The site on RaiA, a bacterial ribosome-associated translation inhibitor, poses a problem of mixed chemistry. It is a stretch of β-sheet where greasy side chains lie among acidic and basic ones, so a binder must cover the hydrophobic parts while accommodating charges of both signs. The binder here is a nanobody, and every structure and outcome is a computer prediction of how well the two proteins fit, with nothing measured.

Target sequence: MLQITVTARHFKAPEELHTAIEQELQKLRRFYPGPLKAHIVLEEERGFKHVEILLNADGEEFVVKEKGDSYIAALNRAVDILVRQLRKQKTRRQGR

Starting nanobody: EVQLVESGGGLVQAGGSLRLSCVASGITISDRYIAWYRQPPGNERDWVATIREDFLYYADSVKGRFTVSRDNAKNTLYLQMNSLEPEDTATYYCWDILSRIWGQGTLVTVSS

The predicted pose of the binder on its target:
Amino acid sequence: MLQITVTARHFKAPEELHTAIEQELQKLRRFYPGPLKAHIVLEEERGFKHVEILLNADGEEFVVKEKGDSYIAALNRAVDILVRQLRKQKTRRQGR
Amino acid sequence: EVQLVESGGGLVQAGGSLRLSCVASGITISDRYIAWYRQPPGNERDWVATIREDFLYYADSVKGRFTVSRDNAKNTLYLQMNSLEPEDTATYYCWDILSRIWGQGTLVTVSS
């Protein structure tokens, strides 16, 4: 139901980071019970760790891009933004 | 400035094939999430497929029939549509998700 694909540019993401991504993205299921597909791009540029997430929620798509001193920090901020976006989508659908 | 231009639409018989093109400027296609959407007559836009680099995925309604590919040298995406059905009749758009820029669209009509 939640499908996750990770792309790490120019490095191999450690298993610990893959686990953190999976754990953090599980939060999204609380706000969208339908099919979720996520693609995460990890990249370091100019000393910052970048996390970009595409989220497809049954054909509605969201993209968020965050950066930080660590991938975990950027990941946490990116997921918080996605949670807010899913809450806005749920409200619109219910108000129909 | 991001620009997307679709082409390759036309009239085709059911069971037939078409290849659509989306030429981009102002972005490098491999560095962006680009989606194909379609708008059937009188309906809202429906998601078809999304690609970035080698990551791509499809709506269930087109899996096995549609294939996305790209030519990075021409900064162009392609949508190969096979086994077309009348339900595939729509204006097809490419969309740069981050910038929210849409192309002008290209019309595909599938006759039975």

Numbering runs sequentially along each chain, with no antibody scheme. Each variant makes swaps in the parent, the best nanobody so far, and is compared with it.

## Variant 1

What happens on changing tyrosine 33 to phenylalanine and arginine 52 to tyrosine?

Result: Predicted binding is much weaker. In the parent, Tyr33 of CDR1 hydrogen-bonds to the target's His39 and packs against it, Glu52, Leu54 and Val63. Arg52 of CDR2 forms a salt bridge with the target's Glu52, despite lying near its like-charged Arg9. The variant has no reliable pose, and losing either the hydroxyl or the charge could be responsible.

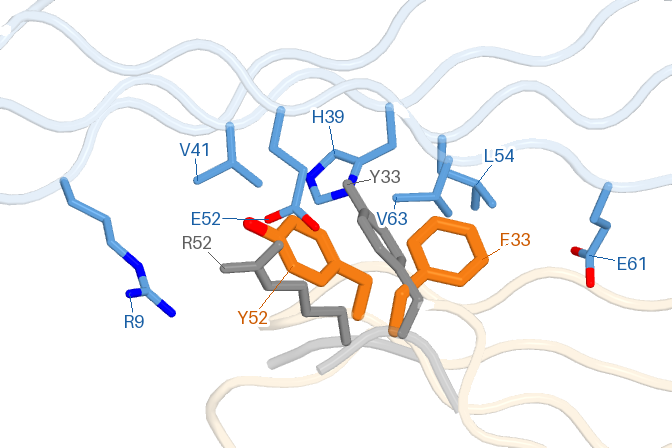
Tyrosine 33 to phenylalanine and arginine 52 to tyrosine on the parent's pose near target His39 and Glu52, with old side chains gray, new ones orange and target residues blue. Here and below, any dashes link polar atoms that lie close in one sampled model; a bond that most other predictions lack is treated as absent in the text.

## Variant 2

How does the parent take tyrosine 33 to tryptophan, phenylalanine 55 to tyrosine and tyrosine 57 to asparagine?

Result: The swaps are expected to reduce affinity. In the parent's CDR2, Phe55 rests on target Thr5 and His39, while Tyr57 covers target Lys37, Leu54 and Asn56 and hydrogen-bonds to Asn56 and Glu61. Three contacting rings change at once and the docking becomes uncertain, so no single swap can be blamed.

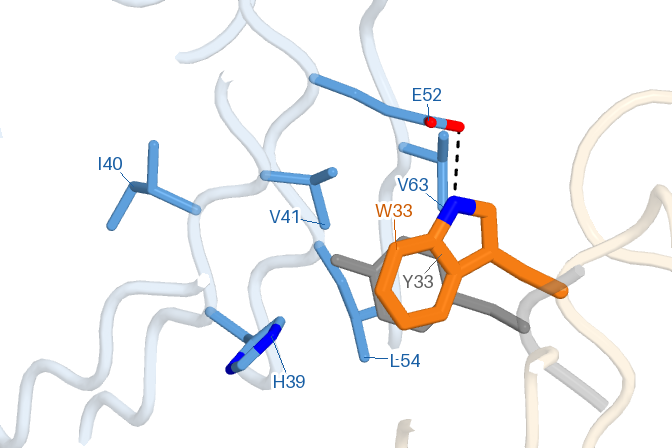
Tyrosine 33 to tryptophan beside target His39, Glu52, Leu54 and Val63.

## Variant 3

What about arginine 52 to glycine, tyrosine 57 to phenylalanine and leucine 98 to phenylalanine?

Result: Predicted binding falls sharply. Glycine cannot form Arg52's salt bridge, and phenylalanine lacks Tyr57's hydroxyl. Leu98, a CDR3 residue lying against target Val63, also becomes bulkier. Without a dependable pose, these effects cannot be separated.

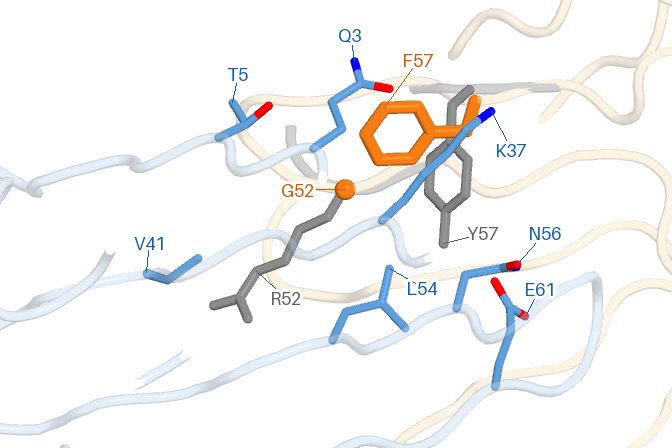
Tyrosine 57 to phenylalanine and arginine 52 to glycine on the parent's pose, near target Lys37, Val41 and Asn56.

## Variant 4

Where do tyrosine 57 to glutamate, tyrosine 58 to glycine and leucine 98 to proline lead?

Result: A large loss of affinity is expected. The binder's Tyr58 only grazes target Lys37, but glycine and proline may disturb their loops, and Glu57 would put an acid near target Glu61. These remain guesses, as the complex is poorly defined.

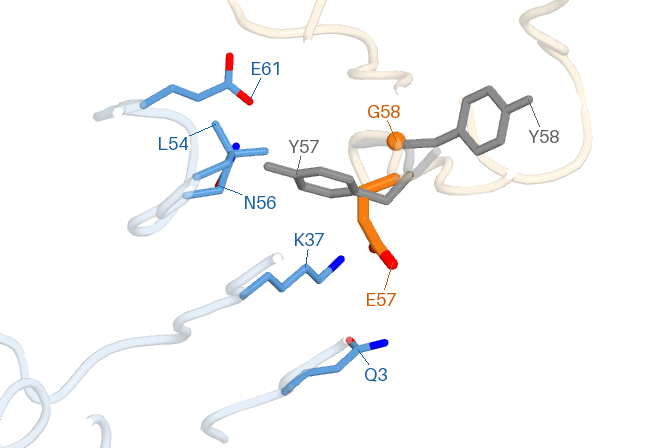
Tyrosine 57 to glutamate and tyrosine 58 to glycine on the parent's pose, near target Lys37 and Glu61.

## Variant 5

What does leucine 98 to glutamate do alone?

Result: Predicted binding is weaker, and the model finds no convincing placement. Leucine offers a hydrophobic partner to target Val63, and a carboxylate may suit that contact less well in this parent.

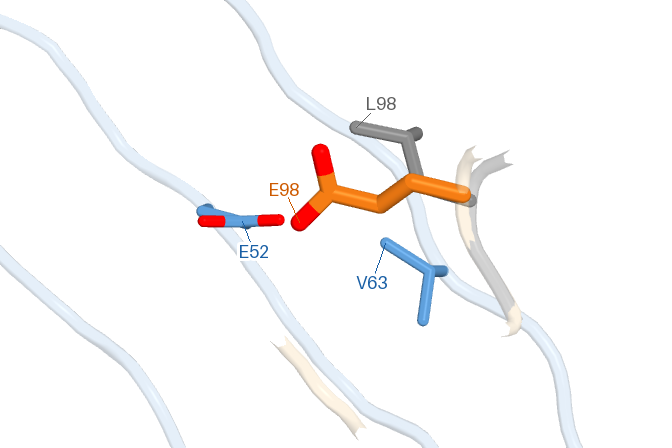
Leucine 98 to glutamate on the parent's pose, near target Glu52 and Val63.

## Variant 6

How do tyrosine 57 to phenylalanine and leucine 98 to alanine fare?

Result: Expected affinity drops steeply. The binder gives up the hydroxyl that bonds to target Asn56 and Glu61, along with most of the side chain covering target Val63. Either loss may matter, and the pose is too doubtful to say which.

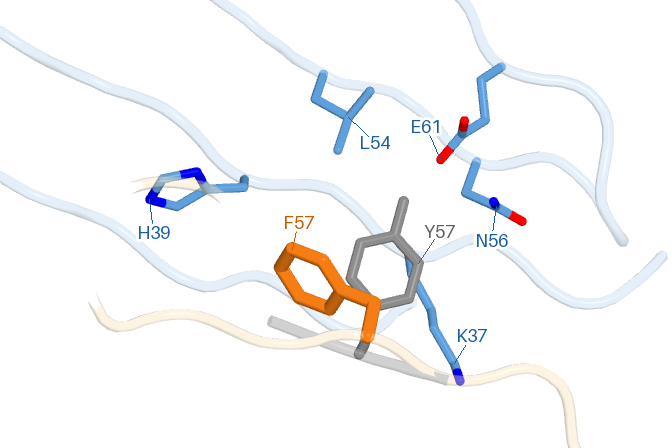
Tyrosine 57 to phenylalanine on the parent's pose, near target Lys37, Asn56 and Glu61.

## Variant 7

What follows from arginine 52 to proline and glutamate 53 to aspartate?

Result: The pair is predicted to bind far more weakly, with no settled pose. The parent has two neighbouring salt bridges, from Arg52 to target Glu52 and from Glu53 to target Arg9. Proline rules out the first, and the shorter aspartate may not reach its partner in the second.

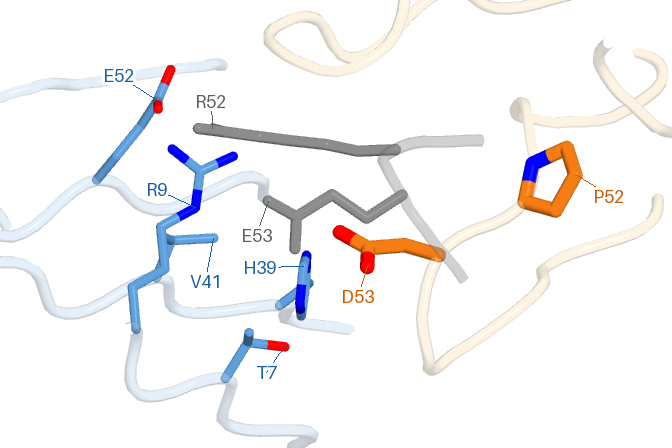
Arginine 52 to proline and glutamate 53 to aspartate on the parent's pose, near target Arg9 and Glu52.

## Variant 8

What comes of aspartate 54 to serine, tyrosine 57 to methionine and isoleucine 97 to valine?

Result: Predicted binding is much stronger, and this variant becomes the parent. Met57 still packs on target Lys37 and Asn56, though it gives up tyrosine's hydrogen bonds and its contact with Leu54. In CDR3, Val97 keeps isoleucine's contacts with target Glu61 and Val63 and adds Leu54 and Phe62. The binder's Arg100 gains a hydrogen bond to the backbone of target Glu61, while its position 54 makes no lasting contact before or after.

The smaller side chains may let CDR3 settle closer to the sheet, but the credit belongs to the three swaps together.

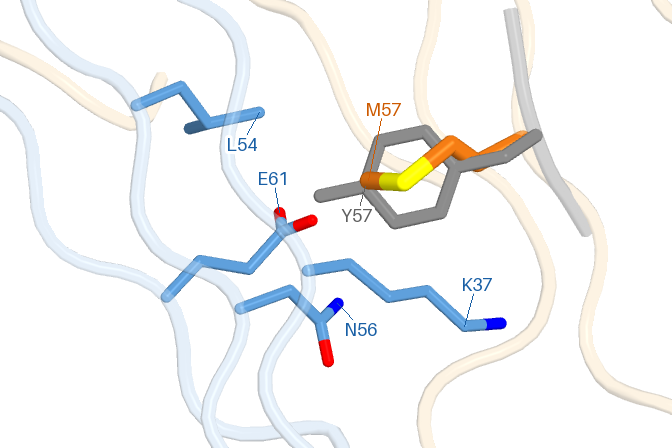
Tyrosine 57 to methionine beside target Lys37, Leu54, Asn56 and Glu61.

## Variant 9

What does leucine 98 to glutamate do in this parent?

Result: The swap is expected to enhance affinity and is carried forward. Glu98 packs on target Val63 as leucine did and adds a salt bridge to target Lys65. The same swap weakened predicted binding in variant 5, so its value depends on context. Perhaps the three intervening swaps position it to reach the lysine.

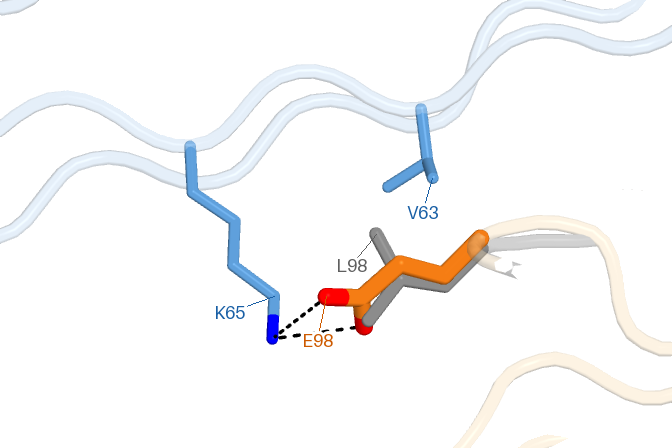
Leucine 98 to glutamate beside target Val63 and Lys65.

## Variant 10

What is the effect of threonine 50 to serine and phenylalanine 55 to serine?

Result: Predicted binding weakens greatly. Thr50 of CDR2 both packs against and hydrogen-bonds to target Glu61, and Phe55 covers target Thr5 and His39. Serine offers less packing surface at both places, a plausible reason why no clear pose emerges.

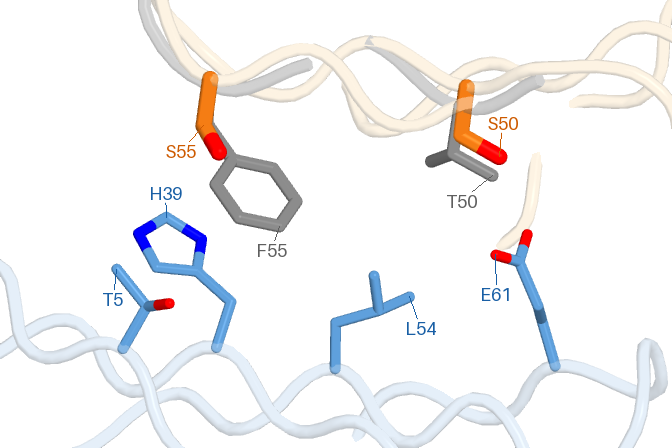
Phenylalanine 55 to serine and threonine 50 to serine on the parent's pose, near target Thr5, His39 and Glu61.

## Variant 11

How about tyrosine 58 to phenylalanine and tryptophan 95 to tyrosine?

Result: Predicted binding is stronger, making this the new parent. Phe58 only brushes target Lys37, as tyrosine did. In CDR3, Trp95 lay against target Glu61, whereas Tyr95 has no persistent target contact. The binder's Met57 gains some packing on target Asn56, but the contacts do not really explain the improvement.

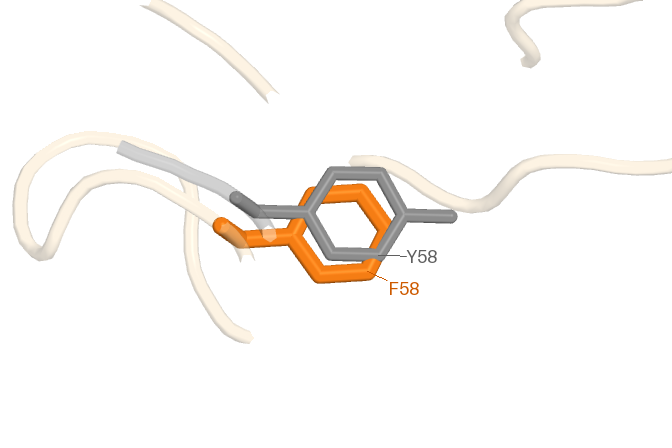
Tyrosine 58 to phenylalanine, with no target residue near enough to draw.

## Variant 12

What happens with tyrosine 33 to lysine and arginine 52 to leucine?

Result: The swaps are expected to reduce affinity greatly. Lysine replaces the ring spanning target His39, Leu54 and Val63 with a flexible, charged chain, and leucine cannot form a salt bridge to target Glu52. Both could contribute, though the model cannot place the binder with confidence.

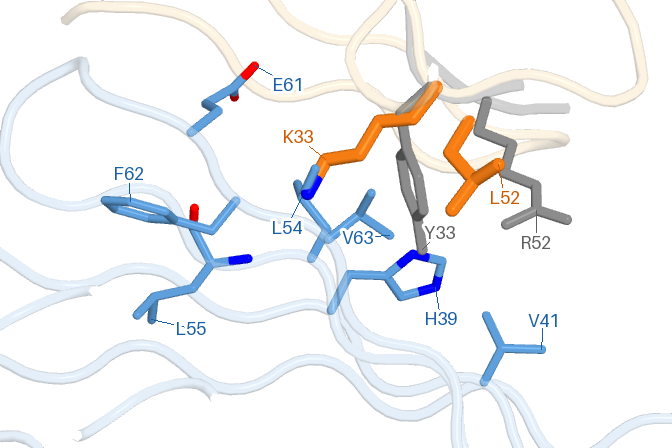
Tyrosine 33 to lysine and arginine 52 to leucine on the parent's pose, near target His39, Leu54 and Val63.

## Variant 13

What does methionine 57 to tryptophan do alone?

Result: Predicted binding is far weaker. Tryptophan touches more of the target, adding Ala38, His39 and Leu54 to Lys37 and Asn56. However, the binder's Tyr33 loses its hydrogen bond and packing with target His39 and bonds to Glu52 instead. Its Phe55 leaves target Thr5, and its Arg52 nears the like-charged target Lys65. The large ring seems to win its contacts by displacing its neighbours.

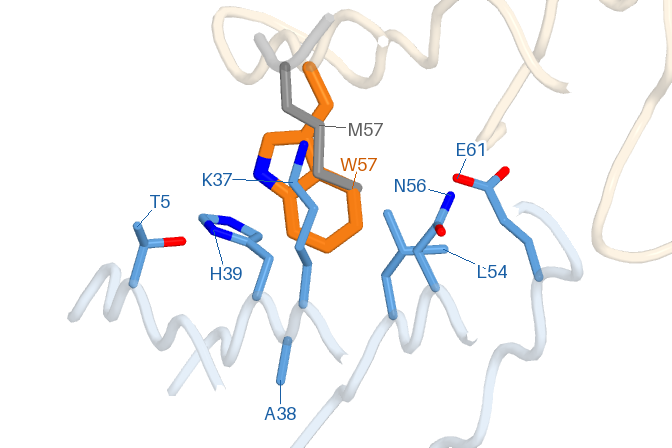
Methionine 57 to tryptophan among target Lys37, Ala38, His39, Leu54 and Asn56.

## Variant 14

How does the parent respond to arginine 52 to histidine, glutamate 53 to lysine and methionine 57 to arginine?

Result: Expected affinity is much lower, and the docking is unreliable. Histidine is a short, mostly neutral substitute in the salt bridge to target Glu52. Lys53 would face target Arg9 and Arg57 would lie by target Lys37, so charge repulsion is a likely contributor.

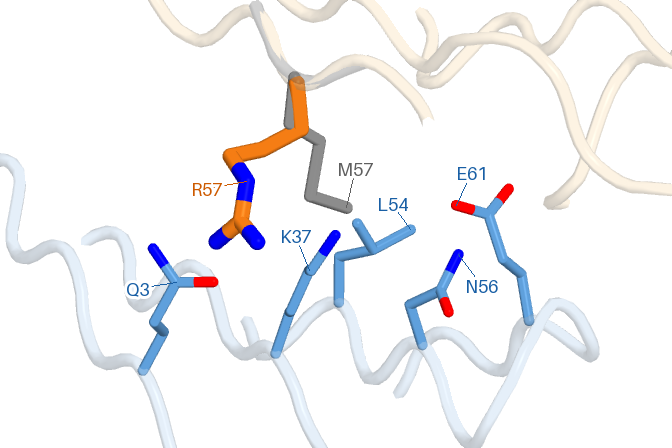
Methionine 57 to arginine on the parent's pose, near target Lys37, Asn56 and Glu61.

## Variant 15

What about methionine 57 to arginine with tyrosine 95 to tryptophan?

Result: Predicted binding again weakens markedly, leaving no trustworthy pose. Trp95 was present in earlier parents that docked, so suspicion falls mainly on Arg57, which puts a positive charge where methionine packed against target Lys37. That swap is not tested alone, however.

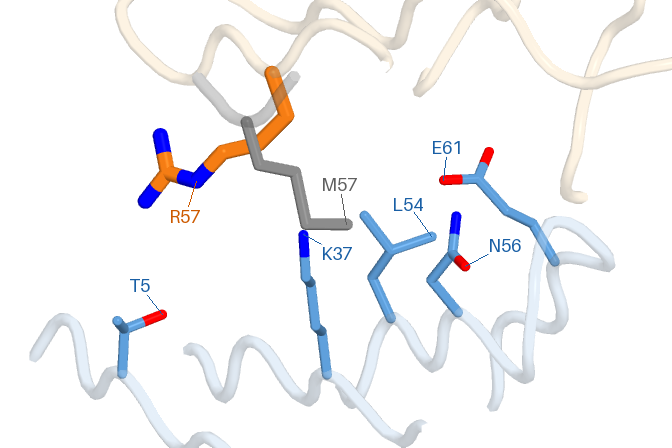
Methionine 57 to arginine near target Lys37, Leu54 and Asn56.

## Variant 16

Where do tyrosine 33 to histidine and phenylalanine 58 to leucine lead?

Result: A large reduction in affinity is expected. His33 hydrogen-bonds to target Glu52 and packs on it and Leu54, but lacks tyrosine's contacts with His39 and Val63. The binder shifts, and its Met57 loses packing on target Asn56. Since Leu58, like phenylalanine, hardly meets target Lys37, the smaller ring at 33 is the likelier cause.

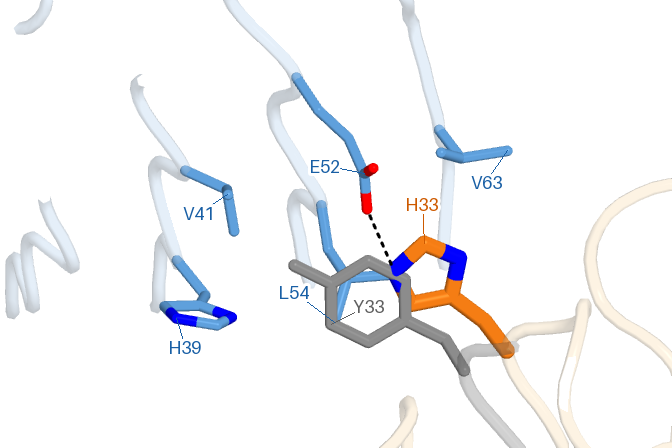
Tyrosine 33 to histidine near target His39, Glu52, Leu54 and Val63.

## Variant 17

What comes of phenylalanine 55 to methionine and phenylalanine 58 to proline?

Result: Predicted binding is weaker. Met55 keeps the contact with target His39 but loses Thr5, and Pro58 remains at the fringe of target Lys37. A new salt bridge from the binder's Asp60 to that lysine apparently does not offset the lost packing or any strain from proline.

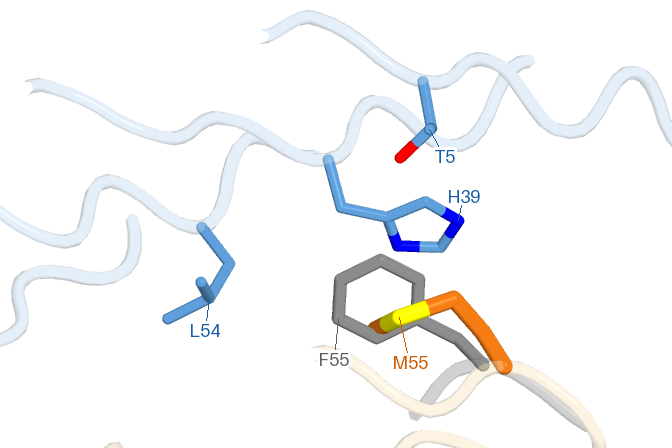
Phenylalanine 55 to methionine near target Thr5, His39 and Leu54.

## Variant 18

How do tyrosine 33 to aspartate and phenylalanine 55 to leucine fare?

Result: The variant is predicted to bind much more weakly. Both rings that pack on target His39 are removed, and aspartate would bring a negative charge close to target Glu52 and Leu54. With the pose unresolved, these explanations are tentative.

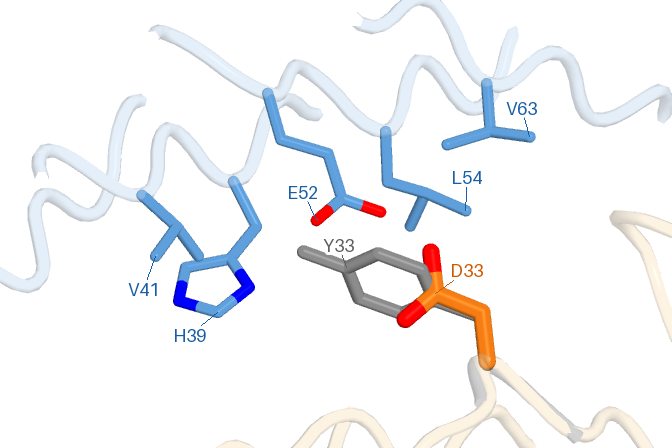
Tyrosine 33 to aspartate on the parent's pose, near target His39, Glu52 and Leu54.

## Variant 19

What follows from tyrosine 33 to phenylalanine and threonine 50 to alanine?

Result: Predicted binding suffers a large loss, and no firm pose remains. Each swap removes a hydroxyl, one bonding to target His39 and the other to target Glu61. The ring at 33 survives, which suggests that at least one of these polar contacts matters.

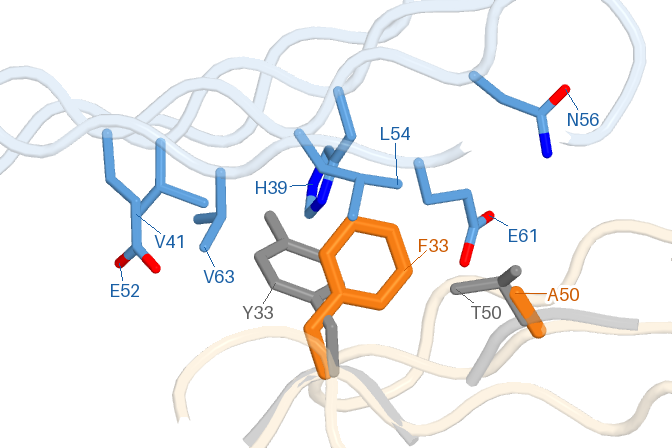
Tyrosine 33 to phenylalanine and threonine 50 to alanine on the parent's pose, near target His39 and Glu61.

## What this target wants

The best design is variant 11, which has a confidently modelled interface and much stronger predicted binding than the start. It carries Ser54, Met57, Phe58, Tyr95, Val97 and Glu98.

Final nanobody: EVQLVESGGGLVQAGGSLRLSCVASGITISDRYIAWYRQPPGNERDWVATIRESFLMFADSVKGRFTVSRDNAKNTLYLQMNSLEPEDTATYYCYDVESRIWGQGTLVTVSS

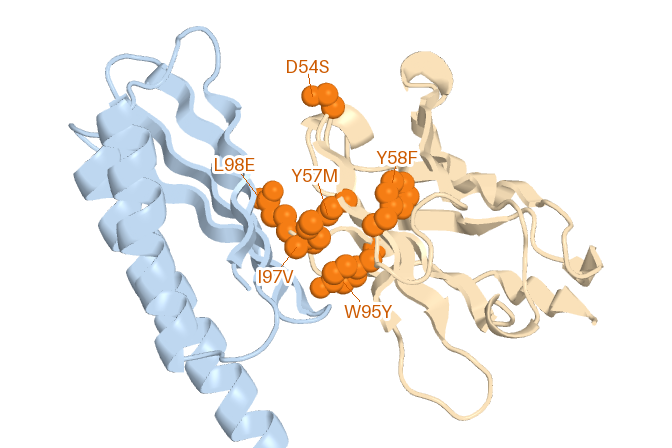
The final complex, with the target pale blue, the binder pale orange and side chains that differ from the start as orange spheres.

The predictions favor a hydrophobic core with well-placed polar partners. Binder Tyr33 covers target Leu54 and Val63 while hydrogen-bonding to His39, Phe55 lies over target Thr5 and His39, and the compact Val97 packs on target Leu54, Glu61, Phe62 and Val63. At binder position 57, a flexible, uncharged methionine suits target Lys37 and Asn56. Binder Thr50 and framework Trp47 hydrogen-bond to target Glu61, and framework Tyr37 bonds to the backbone of target Gly59, although neither framework residue is varied here.

Around this core, the predictions favor complementary charges: binder Arg52 for target Glu52, Glu53 for target Arg9 and, in the right background, Glu98 for target Lys65.

They disfavor tryptophan at 57 and probably a positive charge there. Every variant that alters binder position 33, 50, 52, 53 or 55 also has weaker predicted binding. Those swaps always come in combination, so the safest reading is to keep that set of side chains together.